The site on TsaE, a tRNA threonylcarbamoyladenosine biosynthesis protein from a Rhodobiaceae bacterium, posed a mixed chemical problem. A strand edge offered backbone hydrogen bonds, while neighbouring loops interspersed prolines and methionine with lysines and polar groups. A binder had to cover the nonpolar surface without leaving buried polar atoms unpaired. All structures and effects on binding described here were computed, not measured.

Target: MHEITINSPNVQKTEKLGKILSKILKKNDLIALQGELGSGKTTLARSIILSSMGTKKGNMPIPSPTFNLVQLYDCKKIIIGHADLYRINNSEEIEALNLEEIIDNGVLIVEWAEKLSPIKETNILRIQFTNTNNGLDINILDVSGWSDRIIAISKYF

Starting 68-residue minibinder: DEAERERWIAEQLARLEAEGRGGLTPEQRAEILRFLRAFAGYPGRVDIRLERSPNGNVFRLRVRIEDD

Structure prediction before any mutation:
Amino acid sequence: MHEITINSPNVQKTEKLGKILSKILKKNDLIALQGELGSGKTTLARSIILSSMGTKKGNMPIPSPTFNLVQLYDCKKIIIGHADLYRINNSEEIEALNLEEIIDNGVLIVEWAEKLSPIKETNILRIQFTNTNNGLDINILDVSGWSDRIIAISKYF
Amino acid sequence: DEAERERWIAEQLARLEAEGRGGLTPEQRAEILRFLRAFAGYPGRVDIRLERSPNGNVFRLRVRIEDD
């Protein structure tokens, strides 16, 4: 299974997806988040991060990173990086972030991942957010290395 | 309480600015402040560090939570 689509009528269902993802992350994973402003990218990223850290206080409004300041979360078993490419417009700025080093040592969650060049030898999950009349459609695509994990995700939805 | 939260935030910000050695932009400083506010009052221990990427080009904000 390489692709599923989930309809998320509320933030709680998007957060549920984040909790599920947090339990199945592996080193060398790239979670590529794509979609319009306010489409749920930050909600999902926050849910993955907070669930992975195992925080005692679940409602922590951690902000999305801005350009040239990447956030790293030490989640005991794995390090999760969080980057947002919204304000980045050229490949030199992206290369300066040194994102491949983060992926080599952990997991990277990228908002506005449409701006990335292809990264080879990486497990890539692409998540596309689309606003609809019935809420949020979340398209989950195995680009590489996620086929068995997409099957596992599909069982919750 | 709120006074304790504000003292913690101010102390963390001063330390992180020192770790940046004057290299933080106003935008990065504002992001760090928003980040500190999100963790202020967390019931466990929060360790927040500023480091440079290995290629030297950008700062990274590293967080670890120690609950025990």

The binder paired its second strand with the target's edge and laid its second helix across the adjoining loop. Each candidate was compared with the parent sequence, the best design up to that point.

## Candidate 1: R34Y and Y42M

Binder Arg34 only grazed the target, whereas Tyr42 lay against target Thr55, Lys57 and Met60 and hydrogen-bonded to the Lys56 backbone. The modelled interaction became weaker. Tyr34 reached target Pro63, but Met42 retained only Met60, probably because it lacked tyrosine's broad ring and hydroxyl.

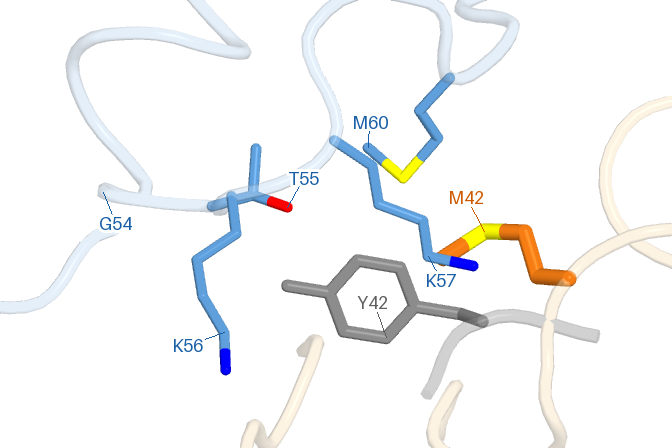
Y42M beside target Thr55, Lys56, Lys57 and Met60, with the old side chain gray, the new one orange and the target blue. In every panel, a dashed line is a polar contact in that particular model; the discussion ignores those that don't recur across predictions.

## Candidate 2: Y42D and F59M

Binder Tyr42 spanned the target's lysine-bearing loop, and Phe59 skimmed the strand edge. Replacing both was predicted to destabilize the complex. Met59 remained peripheral, and Asp42 formed a salt bridge with target Lys57, apparently a poor exchange for tyrosine's wider coverage.

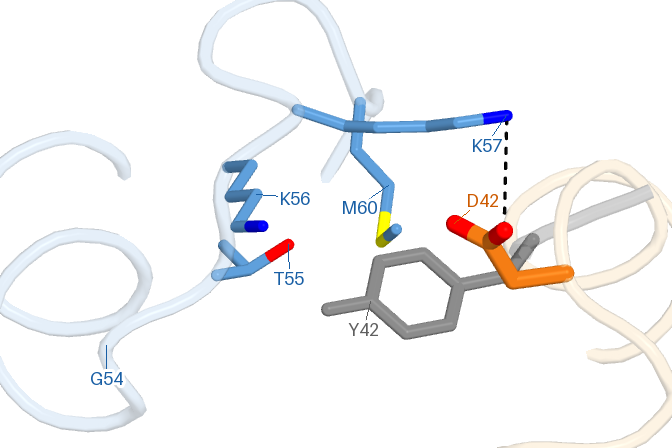
Y42D near target Thr55, Lys57 and Met60.

## Candidate 3: N57Q and R60V

Binder Asn57 touched target Ala96. Arg60 rested on target Leu72 and Ile102, hydrogen-bonded to the Asn98 backbone and paired with Glu101. By the model, binding became far less likely. Gln57 preserved its contact, but Val60 kept only Leu72, suggesting that arginine's reach and charge were missed.

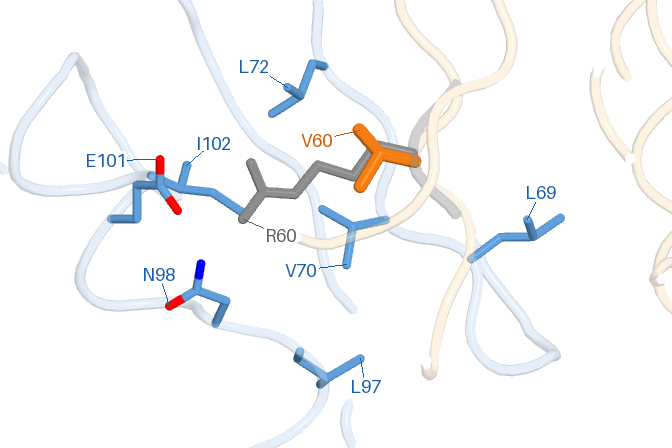
R60V with target Leu72, Asn98, Glu101 and Ile102.

## Candidate 4: F35Y and R62N

Binder Phe35 contacted target Pro63, Gln71 and Tyr73, and Arg62 lay on target Leu72. The modelled interaction weakened sharply. Tyr35 left Tyr73 but hydrogen-bonded to Gln71 and the Pro63 backbone, while Asn62 still touched Leu72. These contacts did not readily explain so large a loss.

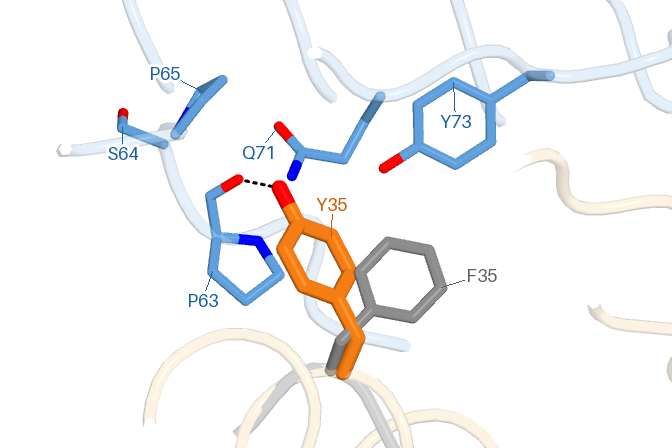
F35Y among target Pro63, Gln71 and Tyr73.

## Candidate 5: R34K and F35Y

Binder Arg34 was marginal, and Phe35 sat among target Pro63, Gln71 and Tyr73. Predicted stability was essentially unchanged. Tyr35 repeated its hydrogen bonds, and Lys34 added one to the target's Ser64 backbone. Either Lys34 compensated for tyrosine, or R62N had caused much of the previous loss; asparagine generally suits strands poorly.

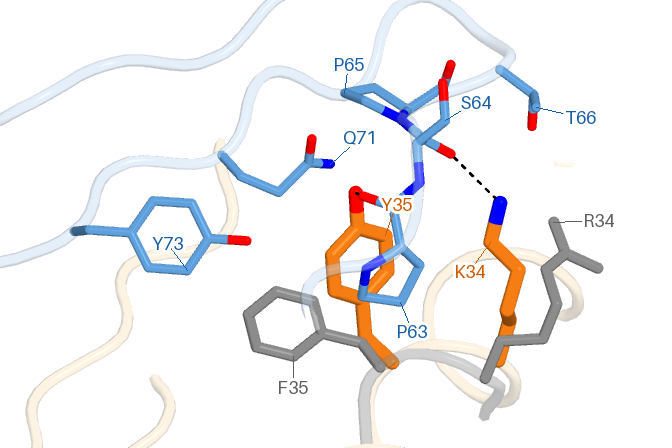
R34K and F35Y around target Pro63, Ser64 and Gln71.

## Candidate 6: Y42N and I65L

Binder Tyr42 covered the target loop from Thr55 to Met60, and Ile65 touched target Met53. This candidate was less likely to bind, by the model. Leu65 added Thr55 and Met60, but Asn42 held only Met60, again suggesting a need for the ring.

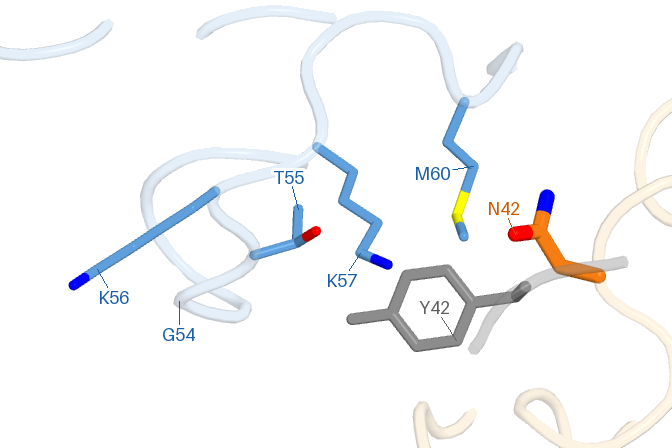
Y42N beside target Thr55, Lys57 and Met60.

## Candidate 7: E31N and S53L

Binder Glu31 met target Pro65, Thr66 and Leu69, hydrogen-bonding to Thr66 and Gln71, while Ser53 brushed Ala96 and Asn98. The modelled interaction grew stronger, and this became the parent sequence. Asn31 kept the packing but hydrogen-bonded to the target's Ser64 backbone; Leu53 stayed peripheral. A neutral amide may have been cheaper to bury than a carboxylate, although neither replacement was tested alone.

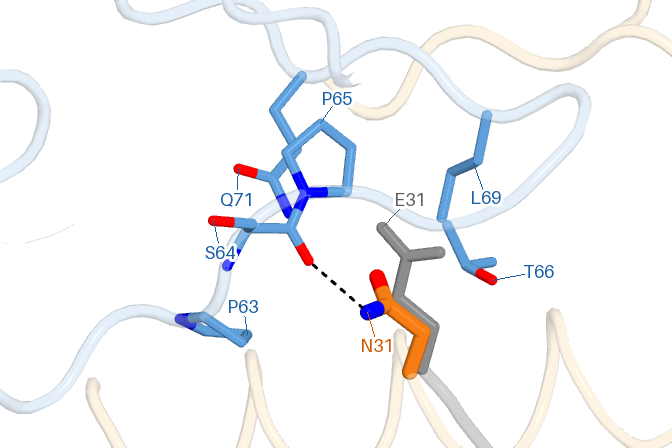
E31N with target Ser64, Pro65, Thr66 and Gln71.

## Candidate 8: F35A and F59A

Binder Phe35 packed against target Pro63, Gln71 and Tyr73, and Phe59 now paired its backbone with target Asn68 and Val70. Removing both rings was predicted to destabilize the complex. Ala59 maintained the pairing, but Ala35 scarcely reached the target. Lost packing, possibly within the binder too, was a plausible cause.

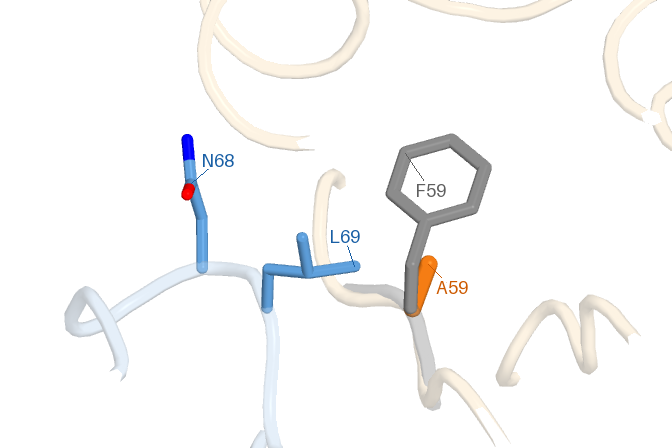
F59A beside target Asn68 and Leu69.

## Candidate 9: E27D and L53I

In the parent sequence, Glu27 hydrogen-bonded to target Thr66 and formed a salt bridge with Arg87, while Leu53 grazed Ala96 and Leu97. A weaker modelled interaction resulted. Ile53 settled against target Leu97, but Asp27 made no lasting contact, presumably being too short.

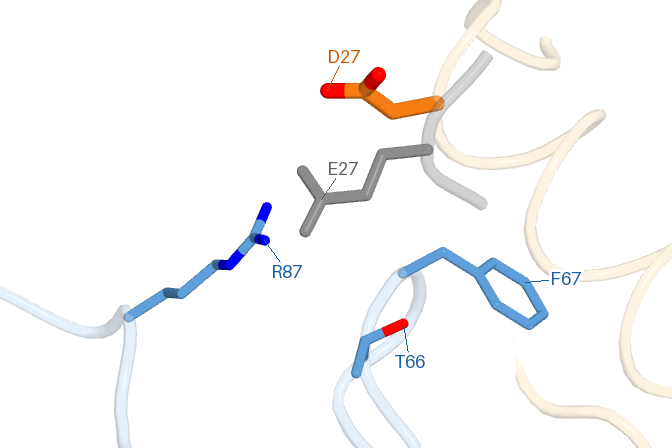
E27D near target Thr66 and Arg87.

## Candidate 10: N57K and F59K

Binder Asn57 lightly touched target Asn68, and Phe59 paired with the strand edge. The model made binding much less likely. Lys57 found no steady partner, and Lys59 lost the backbone bond to Asn68. Adding charge here may have disturbed the start of the binder's strand.

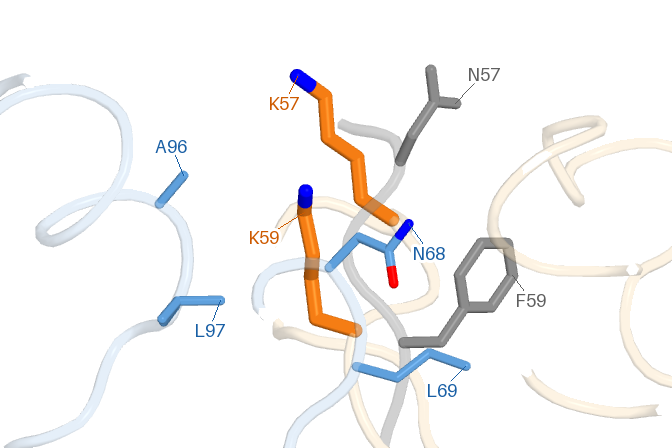
N57K and F59K near target Asn68, Leu69, Ala96 and Leu97.

## Candidate 11: P43N and I65L

Binder Pro43 rested on target Lys56, and Ile65 on Met53 and Thr55. The replacements were predicted to destabilize the complex. Leu65 again added target Met60, while Asn43 merely brushed Lys57. Losing proline's rigidity or isoleucine's strand preference could have outweighed the extra contact.

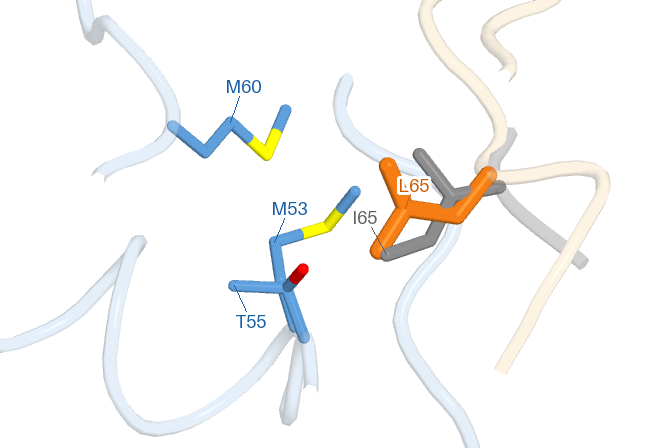
I65L against target Met53, Thr55 and Met60.

## Candidate 12: F59M and I65V

Binder Phe59 contributed backbone pairing, and Ile65 covered target Met53 and Thr55. The modelled interaction weakened. Met59 gained target Leu69, but Val65 lost Thr55, perhaps because it filled the space less completely.

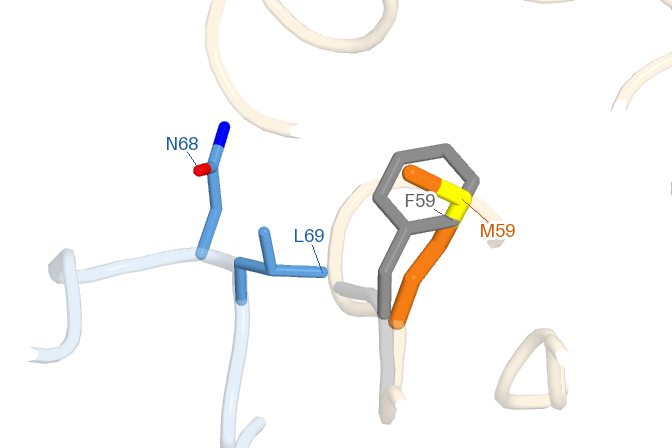
F59M alongside target Asn68 and Leu69.

## Candidate 13: L50F and V63L

Binder Leu50 hardly met target Leu69, whereas Val63 paired with the Leu72 and Asp74 backbones and touched Tyr73. Predicted stability fell steeply. Leu63 preserved those contacts and Phe50 made no steady ones, so the cause was unclear; the larger side chains may have crowded the binder's fold.

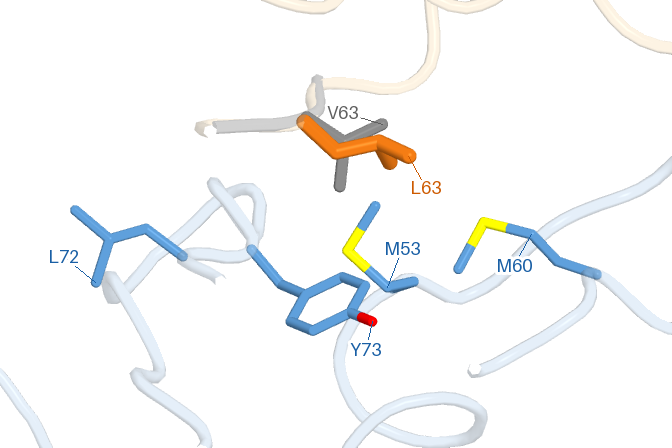
V63L near target Leu72 and Tyr73.

## Candidate 14: A38W and F59L

Binder Ala38 fitted against target Pro61 and Ile62, and Phe59 lined the strand edge. Binding became less likely in the model. Leu59 gained target Leu69, and Trp38 traded Pro61 for Met60. Binder Phe39 lost target Met53, hinting that the bulky indole displaced its neighbour.

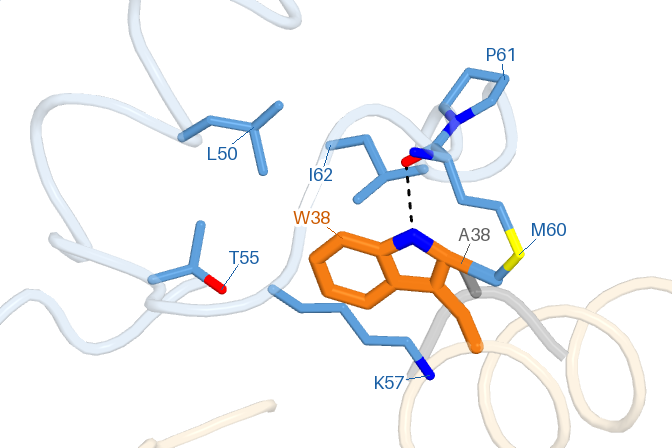
A38W beside target Met60, Pro61 and Ile62.

## Candidate 15: R34A and R62Q

Binder Arg34 touched target Pro63, and Arg62 touched target Leu72. The modelled interaction held about steady. Ala34 and Gln62 kept both contacts, suggesting that neither depended on a positive charge.

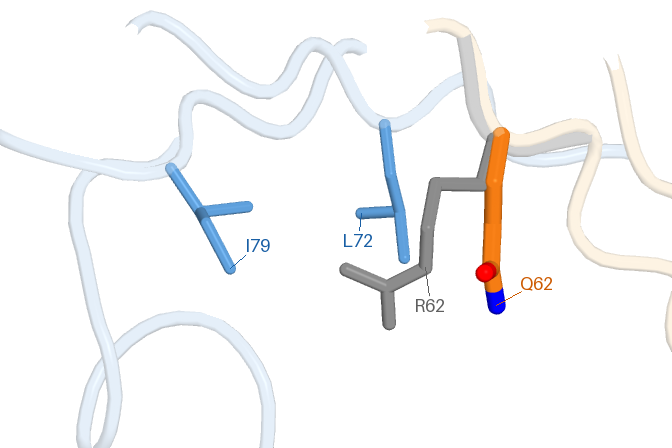
R62Q with target Leu72 and Ile79.

## Candidate 16: A40M and L53F

Binder Ala40 had no steady target partner, and Leu53 skirted target Ala96 and Leu97. The pair was predicted to destabilize the complex severely. Met40 remained unengaged and Phe53 only skimmed target Leu97, Asn98 and Glu101. The added bulk bought little packing, but the size of the loss was unexplained.

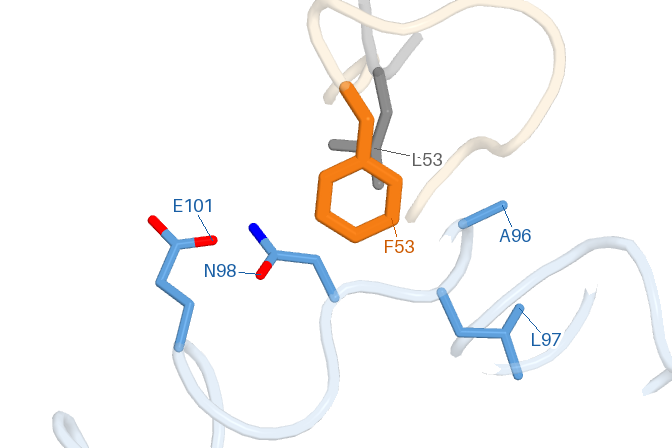
L53F near target Leu97, Asn98 and Glu101.

## Candidate 17: R34G and F35V

Binder Arg34 and Phe35 both touched target Pro63, with Phe35 also reaching Gln71 and Tyr73. The replacements were predicted to stabilize the complex and were retained. Gly34 barely met Pro63, and Val35 packed against it alone. Binder Asn31 gained a hydrogen bond to target Gln71, and Gln28 gained packing on Thr66 and Leu69, although Glu27 lost Thr66. Smaller side chains may have let the helix settle differently, but neither could be credited individually.

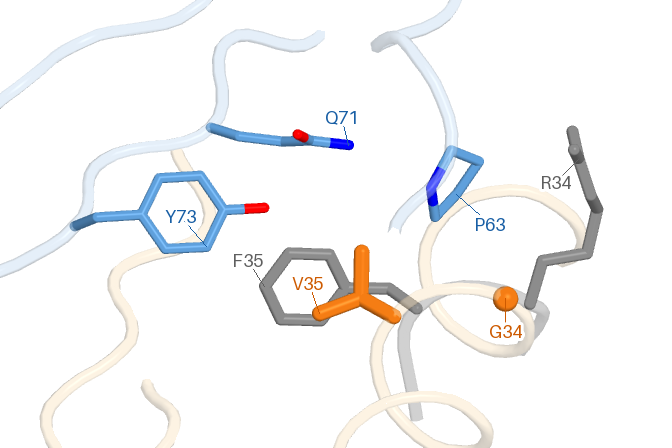
R34G and F35V beside target Pro63, Gln71 and Tyr73.

## What the predictions favored

Candidate 17 was the best overall, carrying E31N, R34G, F35V and S53L, and its interface was predicted with confidence.

Final sequence: DEAERERWIAEQLARLEAEGRGGLTPEQRANILGVLRAFAGYPGRVDIRLERLPNGNVFRLRVRIEDD

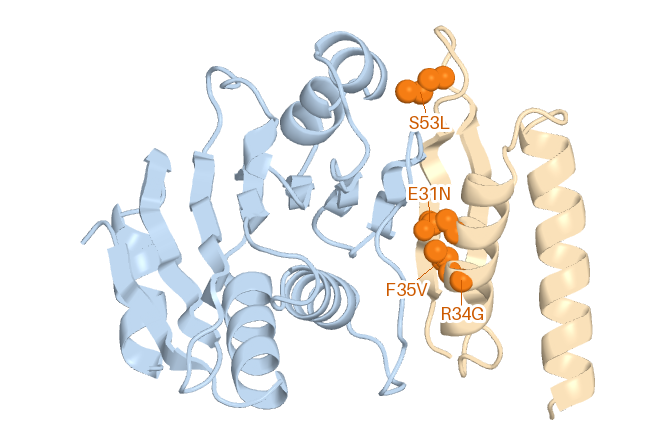
The final complex, with the target pale blue, the binder pale orange and side chains differing from the start as orange spheres.

Because replacements came in pairs, preferences at single positions remained inferences. The predictions favored a binder strand whose residues 59, 61 and 63 paired with the target backbone from Asn68 to Asp74, retaining Phe59, Val63 and Ile65. Long, cationic Arg60 suited the target's Leu72, Ile102 and Glu101, and aromatic Tyr42 suited its lysine-bearing loop.

On the binder's helix, the model favored a neutral amide at 31 facing target Ser64 and Gln71, and small residues at 34, 35 and 38 over Pro61 to Pro63. Binder Phe39, never varied, covered target Met53, Met60, Ile62 and Tyr73. The predictions argued against shortening binder residue 60, removing the ring at 42 or 59, placing lysines at 57 and 59, and adding bulk at 38, at 40 with 53, or at 50 with 63.